Q: The target is the chemotaxis protein CheC from Methanosarcinaceae: MNIILDKFYYDALDEVGNIGMGNATTALSQLVGKSVSVSGSAFTLLGLNKISSDSEYNRVGAIVKVVGDLNGGFLLMLNQKHSESLSEMLLEQHESDGYMRRSVLVEVANILAGAYYNSLSKFLDLSVIPSIPIISEGSPDDLLKKCSKHFNGKIEHVIGLTTLFEIESEDQYQSMSGDMYMLIDSISMKTILNRIDAMRT

The starting nanobody, numbered sequentially along its chain, is: QGQLVESGGGLVQPGGSLRLSCADAGSFLGTNSMAWYRQAPGKERELVARILLLGITRYADFVKGRFTISRDNAKSTLYLQMNSLKPEDTAMYYCARIVLGHDGLDTYWGQGTRVTVSA

Predicted structure:
């Protein structure tokens, strides 16, 4: 189903995203004991078929399944360099093995997915439970397909944004970016939009 | 909080060892990490050790090298192995479950177990 949304729905999703990024920033900073901020572009509603612009470059992906009042997923994709840099900065280590890097990305994805879905859940009075993240590597298409296989329903819509991490290192900050997607089936998308629409009235 | 139950505290001589246990009958869902904190009389609660979702551990500077945090997921139990104990380690030790709330991380505490290090 193609849904044409007016500004009211995008503003509501942007508010959800801003609250989620604020929560994620606080939680990540508390977790690692130093300043971490999470910010991003405005949320964009996309059809699933419109995501793969960089299909040939491998990414490191963190995949989360979400169940409850919504059925969906969360996918964080980082290029290899940024995933390594993020992991090393959060571990305060310049060398780390692959297991440690994977574990940091699991923690980051757990907080991001939790923060965004907690924000959505509170904003719309829904109840959802994210799974423990799974780390995988592949093209954006491969990662989207793998994320979609964790759902029971068809995924037709994606809410995406570019996410920026700024992490304190010594007396300065370093920036890394990734792409974040909330994957949502048609029934769950209708639920979200109906709840947002009810806020007008 | 009634779901975290600490045990293993007691009286020990300097240089001795203790193993603290925390039974977590709670949930895996929503839990971000688990930790041990301590509070000496008249002082603020302070972090001792933390174990993240996939087992990465972190320690406060004052206990690094002497204490080891670990978790047995099959038994839903968190441990703190405490070696080379010093009188300064005398405190109430609390197990904590750390979960993502709506405004950062929320911490749920056990009732604590007392550790006394004296000659």
């Amino acid at each position: 189903m193609n849904i044409i949304l007016d500004k009211f729905y995008y503003d509501a999703l942007d508010e959800v995203g801003n609250i989620g990024m604020g929560n994620a920033t606080t939680a990540l900073s508390q977790l690692v004991g130093k300043s971490v901020s999470v910010s991003g572009s405005a949320f964009t509603l996309l059809g699933l078929n419109k995501i793969s612009s960089d299909s040939e470059y491998n990414r490191v992906g963190a995949i989360v399944k979400v169940v409850g009042d919504l059925n969906g997923g969360f996918l964080l994709m980082l290029n290899q360099k940024h995933s390594e840099s993020l992991s090393e900065m959060l571990l305060e280590q310049h060398e780390s093995d692959g297991y440690m890097r994977r574990s940091v990305l699991v923690e980051v994805a757990n907080i991001l997915a939790g923060a965004y879905y907690n924000s959505l859940s509170k904003f719309l009075d829904l109840s959802v439970i994210p799974s423990i993240p799974i780390i995988s590597e592949g093209s954006p298409d491969d990662l989207l397909k793998k994320c979609s296989k964790h759902f029971n329903g068809k995924i037709e819509h994606v809410i995406g944004l570019t996410t920026l991490f700024e992490i304190e290192s010594e007396d300065q900050y370093q920036s890394m970016s990734g792409d974040m997607y909330m994957l949502i089936d048609s029934i769950s998308m209708k639920t979200i939009l109906n709840r947002i629409d009810a806020m007008r009235t | 909080q009634g779901q975290l139950v600490e045990s293993g505290g007691g009286l020990v001589q300097p240089g001795g060892s203790l193993r603290l246990s925390c039974a977590d009958a709670g949930s895996f869902l929503g839990t971000n990490s688990m930790a041990w904190y301590r509070q000496a009389p008249g002082k603020e609660r302070e972090l001792v050790a933390r174990i993240l979702l996939l087992g990465i551990t972190r320690y406060a500077d004052f206990v690094k090298g002497r204490f080891t945090i670990s978790r047995d997921n099959a038994k839903s139990t968190l441990y703190l192995q405490m070696n080379s104990l010093k009188p300064e380690d005398t405190a109430m030790y609390y197990c904590a479950r750390i979960v993502l709330g709506h405004d950062g991380l929320d911490t749920y505490w056990g009732q604590g177990t007392r550790v006394t290090v004296s000659a």

A: Every gain, loss or lack of change described here, like every structure, is computed rather than measured.

Q: In the binder's CDR3 loop, the backbone of G101 hydrogen-bonds to target N23 and N118. How would you characterise the impact of G101E on the bound state?

A: It is predicted to be greatly destabilised, so the starting design remains the running best. The variant has no reliable pose from which to read contacts. A large, charged side chain probably cannot fit where the backbone comes so close to the target.

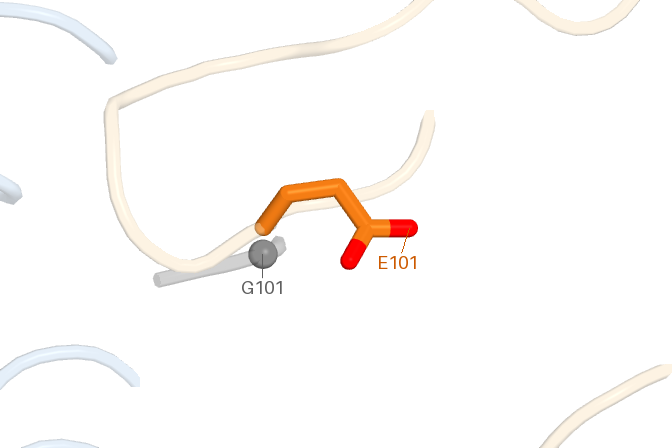
The G101E swap, with no target residue near enough to draw; close-ups show the old side chain in gray, the new in orange and target residues in blue. Each close-up shows one of several predicted models, with close polar atoms joined by dashes; the text goes by what most predictions agree on, which may be fewer bonds.

Q: Next door, binder H102 rests against target N118. Does the H102G variant show enhanced affinity over the running best?

A: No, predicted affinity is comparable, and the swap is not kept. The glycine only grazes target N23, and binder G101 loses its bond to target N118. Meanwhile binder D103 gains a hydrogen bond to target T26, and binder I56 meets target Y99, so gains may offset losses.

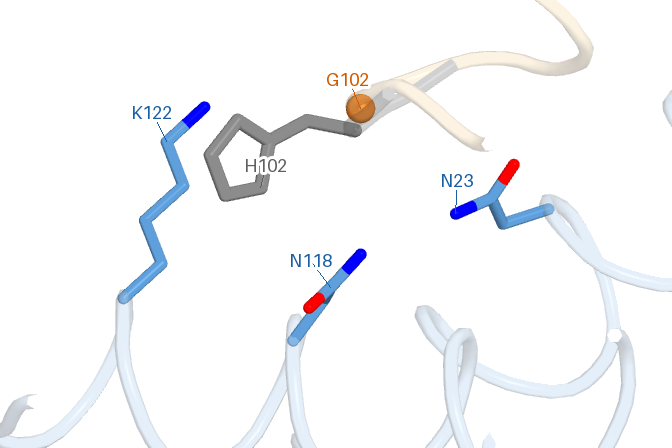
H102G beside target N23, N118 and K122.

Q: Binder S33, in CDR1, has no consistent contact with the target. Does S33E do anything to binding at all?

A: Not really, it is predicted to be neutral, and serine stays. The glutamate just brushes target L31, and a charged group presumably has little to offer a leucine.

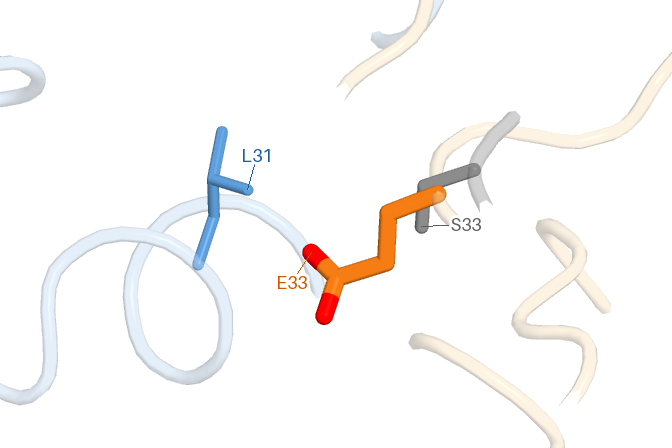
S33E beside target L31.

Q: Back in CDR3, binder G104 makes a backbone hydrogen bond to target N23. Does G104I confer improved recognition of the target?

A: No, predicted recognition worsens sharply, so glycine stays. The variant cannot be placed on the target with confidence. The branched side chain may crowd the target helix, or the loop may need a bend that only glycine makes easily.

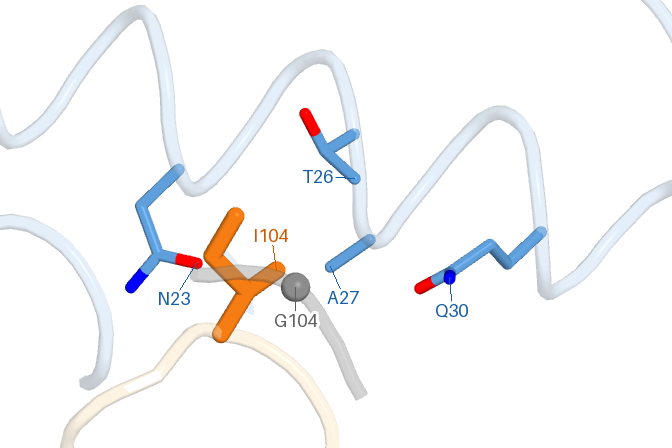
The G104I variant laid onto the earlier design's pose, with target N23, T26, A27 and Q30.

Q: Binder D103, in the same loop, makes only glancing contact with target N23 and T26. Does the nanobody bind better with D103P?

A: No, it is predicted to bind far worse, and the swap is dropped. No dependable pose emerges. Since the aspartate touches so little, the likely cause is loop shape: proline restricts the backbone and removes its amide hydrogen, right beside binder G104.

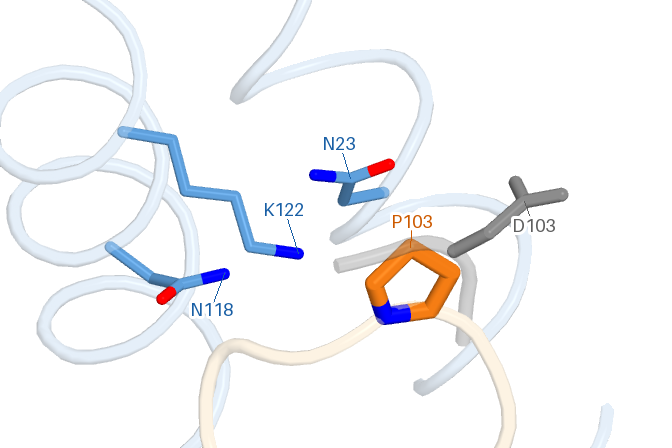
D103P with target N23, N118 and K122.

Q: Returning to binder G104 and its backbone bond to target N23, how does G104L affect the bound state?

A: The modelled bound state is strongly destabilised, and glycine is retained. Again the pose is uncertain. Leucine branches farther from the backbone than isoleucine yet also fails, which suggests that the trouble is bulk itself or the loss of glycine's flexibility.

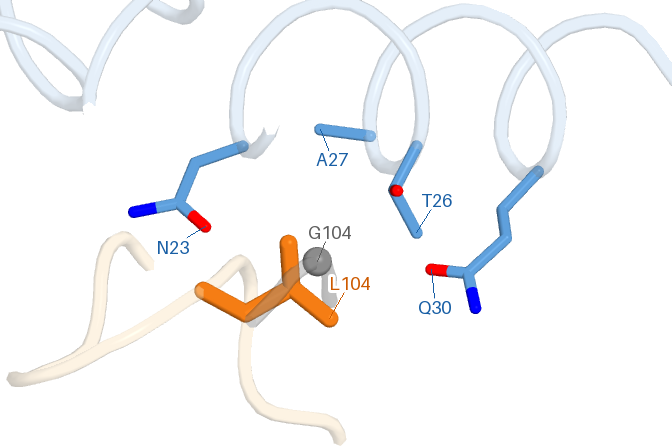
G104L with target N23, T26, A27 and Q30.

Q: Binder L105, also in CDR3, lies against target A27, Q30 and L31, with a backbone hydrogen bond to Q30. Does L105H show enhanced affinity over the running best?

A: No, predicted affinity is greatly diminished, so leucine stays. There is no trustworthy pose to inspect, but a flat, polar ring is probably a poor substitute for leucine on this largely nonpolar patch.

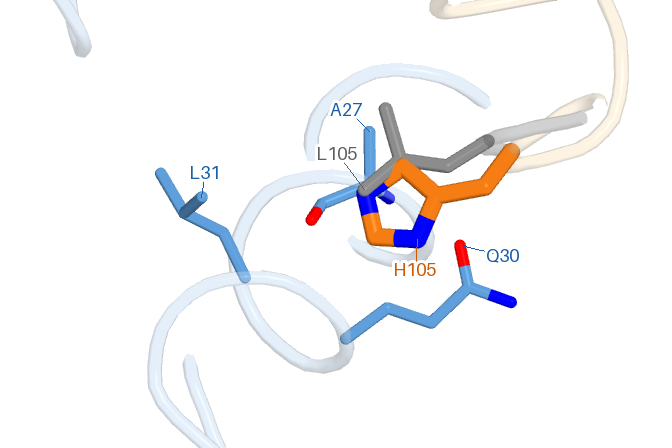
The L105H variant laid onto the earlier design's pose, with target A27, Q30 and L31.

Q: Binder H102 still leans on target N118. Does H102S do anything to binding?

A: Not really, the computed effect is neutral, and histidine stays. Like glycine, serine just skims target N23. Binder G101 again loses its bond to target N118, while binder I56 picks up target Y99. With two small replacements tolerated, the ring appears dispensable.

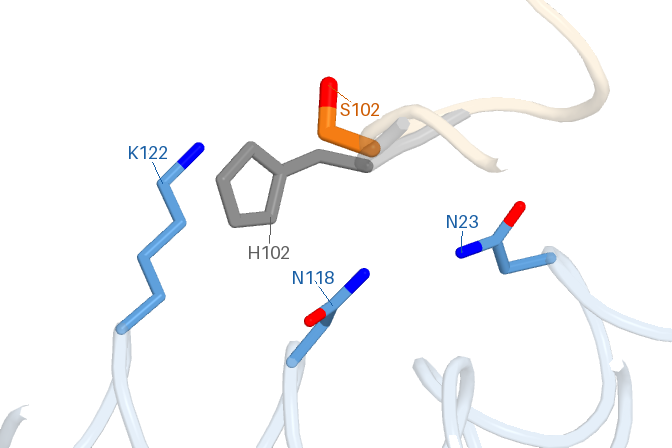
H102S beside target N23, N118 and K122.

Q: In CDR2, binder I56 sits against target M100 and S103. Does I56L improve recognition of the target?

A: Yes, predicted recognition improves, and this becomes the running best. The leucine contacts target Y99 and S103, and its backbone hydrogen-bonds to Y99. Elsewhere, binder T31 reaches target I132, and binder L54 reaches target R102. The two side chains are the same size, so moving the branch point outward probably lets the loop settle better against the helix.

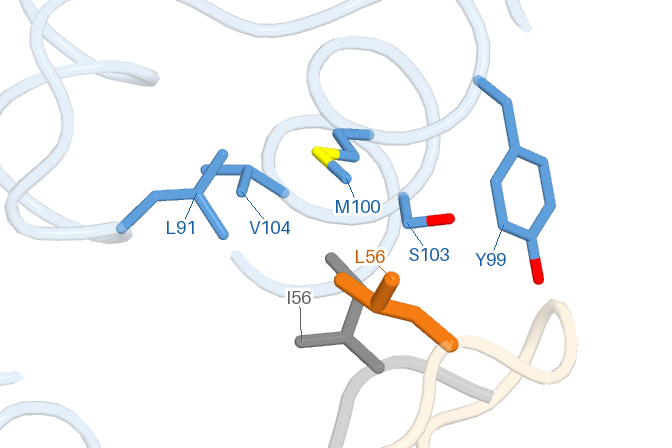
I56L among target L91, Y99, M100, S103 and V104.

Q: With I56L in place, binder H102 rests on target K122. Does the nanobody bind better with H102G in this round?

A: No, predicted binding is about the same, and the swap is left out. The glycine makes only faint contact with target N23. The histidine seems to add little, whichever target residue it lies against.

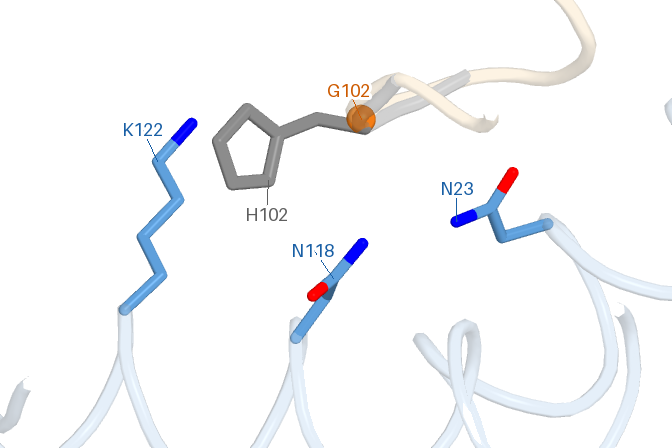
H102G with target N23, N118 and K122.

Q: Binder L54, in CDR2, contacts target R102, S103 and V106, and its backbone bonds to target Y99. What is the impact of L54W on the bound state?

A: It is predicted to be destabilised, so leucine stays. Tryptophan keeps the contacts with target Y99, S103 and V106 but trades R102 for I132, while binder T31 shifts from target I132 to N110. Binder L53 loses both its packing and its backbone bond with target E107, so the large ring may be pushing its neighbour out of place.

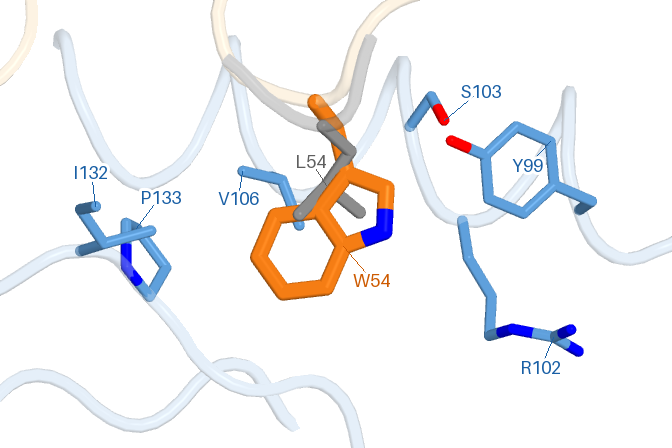
L54W among target Y99, R102, S103, V106, I132 and P133.

Q: Binder N32, in CDR1, hydrogen-bonds to target E107 in the starting design but has no stable contact in the running best. Does the N32V variant show enhanced affinity?

A: Yes, predicted affinity is enhanced, and N32V is carried forward with I56L. The valine nestles against target L31 and I111. Binder L29 regains contact with target I129, and binder R50 regains its bond to the backbone of target L31. Binder T31 leaves target I132 and makes a backbone bond to target N110. A small nonpolar side chain likely suits this hydrophobic spot better than an amide with no steady partner on the target.

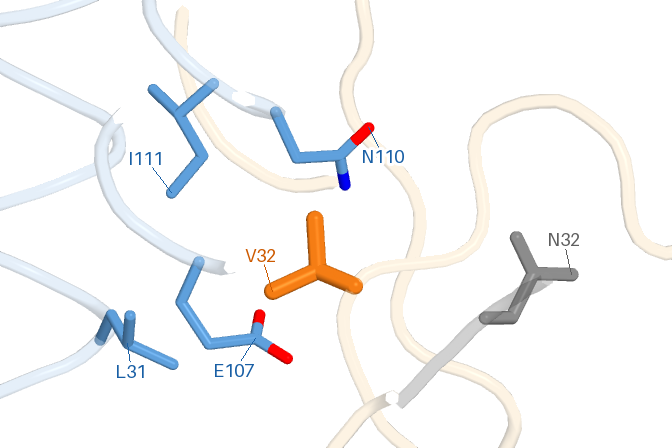
N32V, with the old binder laid onto the new pose, beside target L31, E107, N110 and I111.

Q: Binder L52, in CDR2, lies against target E107. Does L52H change binding at all?

A: Yes, it is predicted to weaken it severely, and the swap is discarded. The histidine does contact target S103, V106 and E107, with hydrogen bonds to the backbone of S103 and E107. Binder R50 also gains packing with target L31. But binder L53 shifts to target I132, giving up V106 and both its packing and backbone bond with E107. That disruption, plus the cost of burying a polar ring, may outweigh the new bonds.

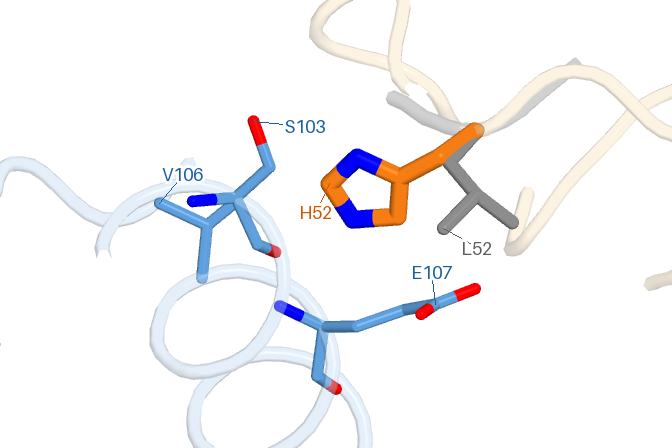
L52H beside target S103, V106 and E107.

Q: Binder R58, in CDR2, now hydrogen-bonds to the backbone of target L91. Does R58K confer improved recognition?

A: No, predicted recognition is essentially unaffected, and arginine stays. Lysine only grazes target L91, and binder V32 loses touch with target L31. The arginine's hydrogen bond seems to matter little, at least when a positive charge remains.

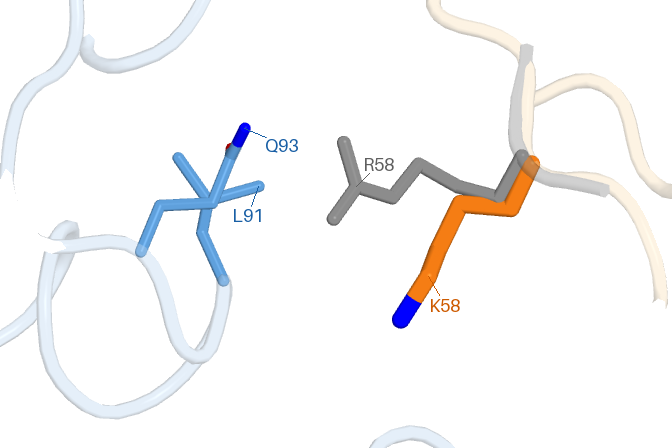
R58K beside target L91 and Q93.

Q: Binder S33 still makes no lasting contact. Does the nanobody bind the target better with S33Y?

A: Yes, it is predicted to bind better, and S33Y joins the running best. The tyrosine lies against target L31, which binder V32 no longer contacts. Glutamate is neutral here in the earlier round, so length alone seems insufficient; the broad aromatic face probably covers the leucine better.

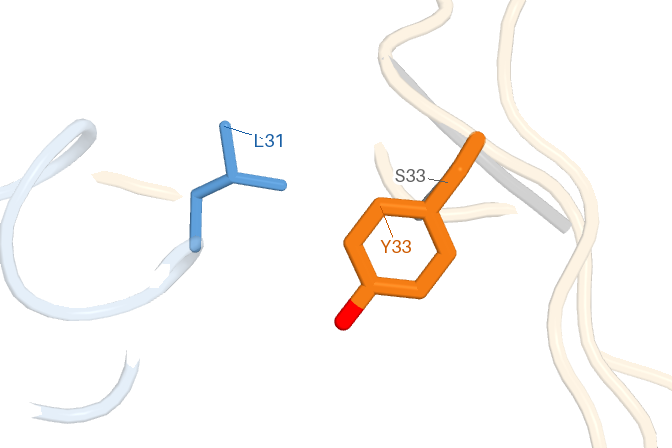
S33Y beside target L31.

Q: Binder L56 contacts target Y99, M100 and S103, with a backbone bond to Y99. How would you characterise the impact of L56W on the bound state?

A: The computed bound state is destabilised, so leucine stays. Tryptophan rests on target L91 and M100, giving up S103 and both interactions with Y99. Since leucine also outranks isoleucine, this site appears to reward a particular shape more than hydrophobic bulk.

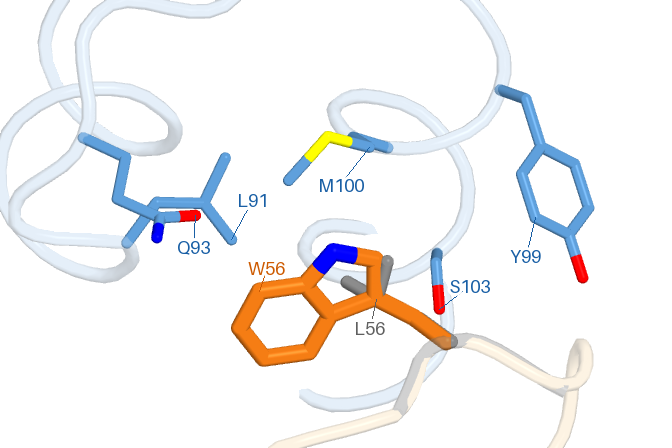
L56W among target L91, Q93, Y99, M100 and S103.

Q: Which design ranks best overall?

A: The N32V/S33Y/I56L variant, which has a confidently modelled interface and is predicted to bind far better than the start: QGQLVESGGGLVQPGGSLRLSCADAGSFLGTVYMAWYRQAPGKERELVARILLLGLTRYADFVKGRFTISRDNAKSTLYLQMNSLKPEDTAMYYCARIVLGHDGLDTYWGQGTRVTVSA

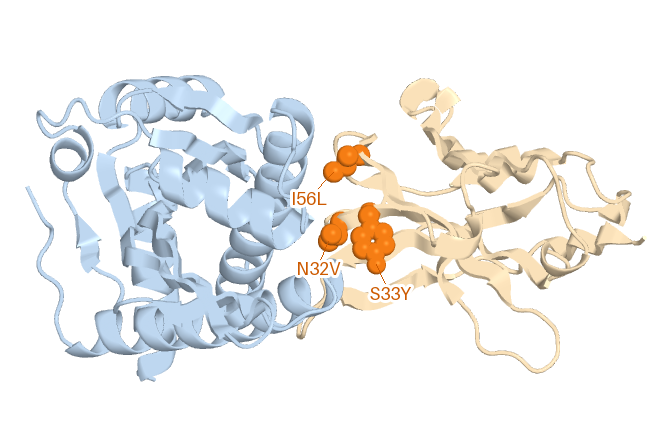
The whole final complex, with the target in pale blue, the binder in pale orange and the side chains that differ from the start as orange spheres.

Q: What does this target want from a binder?

A: The predictions favor well-fitted nonpolar side chains against its helices, supported by backbone hydrogen bonds. In CDR1, that means a compact valine at 32 against target I111 and an aromatic tyrosine at 33 against target L31.

In CDR2, they favor leucines at 52, 54 and 56, along the target stretch from Y99 to E107. Histidine at 52 and tryptophan at 54 or 56 are best avoided. Binder L53's hold on target E107 looks worth protecting, since two of those swaps disrupt it.

In CDR3, they favor glycines at 101 and 104, whose backbones bond to target N23, and leucine at 105 against target A27 and Q30. Binder L100 also covers target I111, G114 and A115, though no swap tests it. Large side chains in place of those glycines, proline at 103 and histidine at 105 all carry heavy predicted costs. The binder has more freedom at 102, where glycine or serine does about as well as histidine, and at 58, where lysine can stand in for arginine.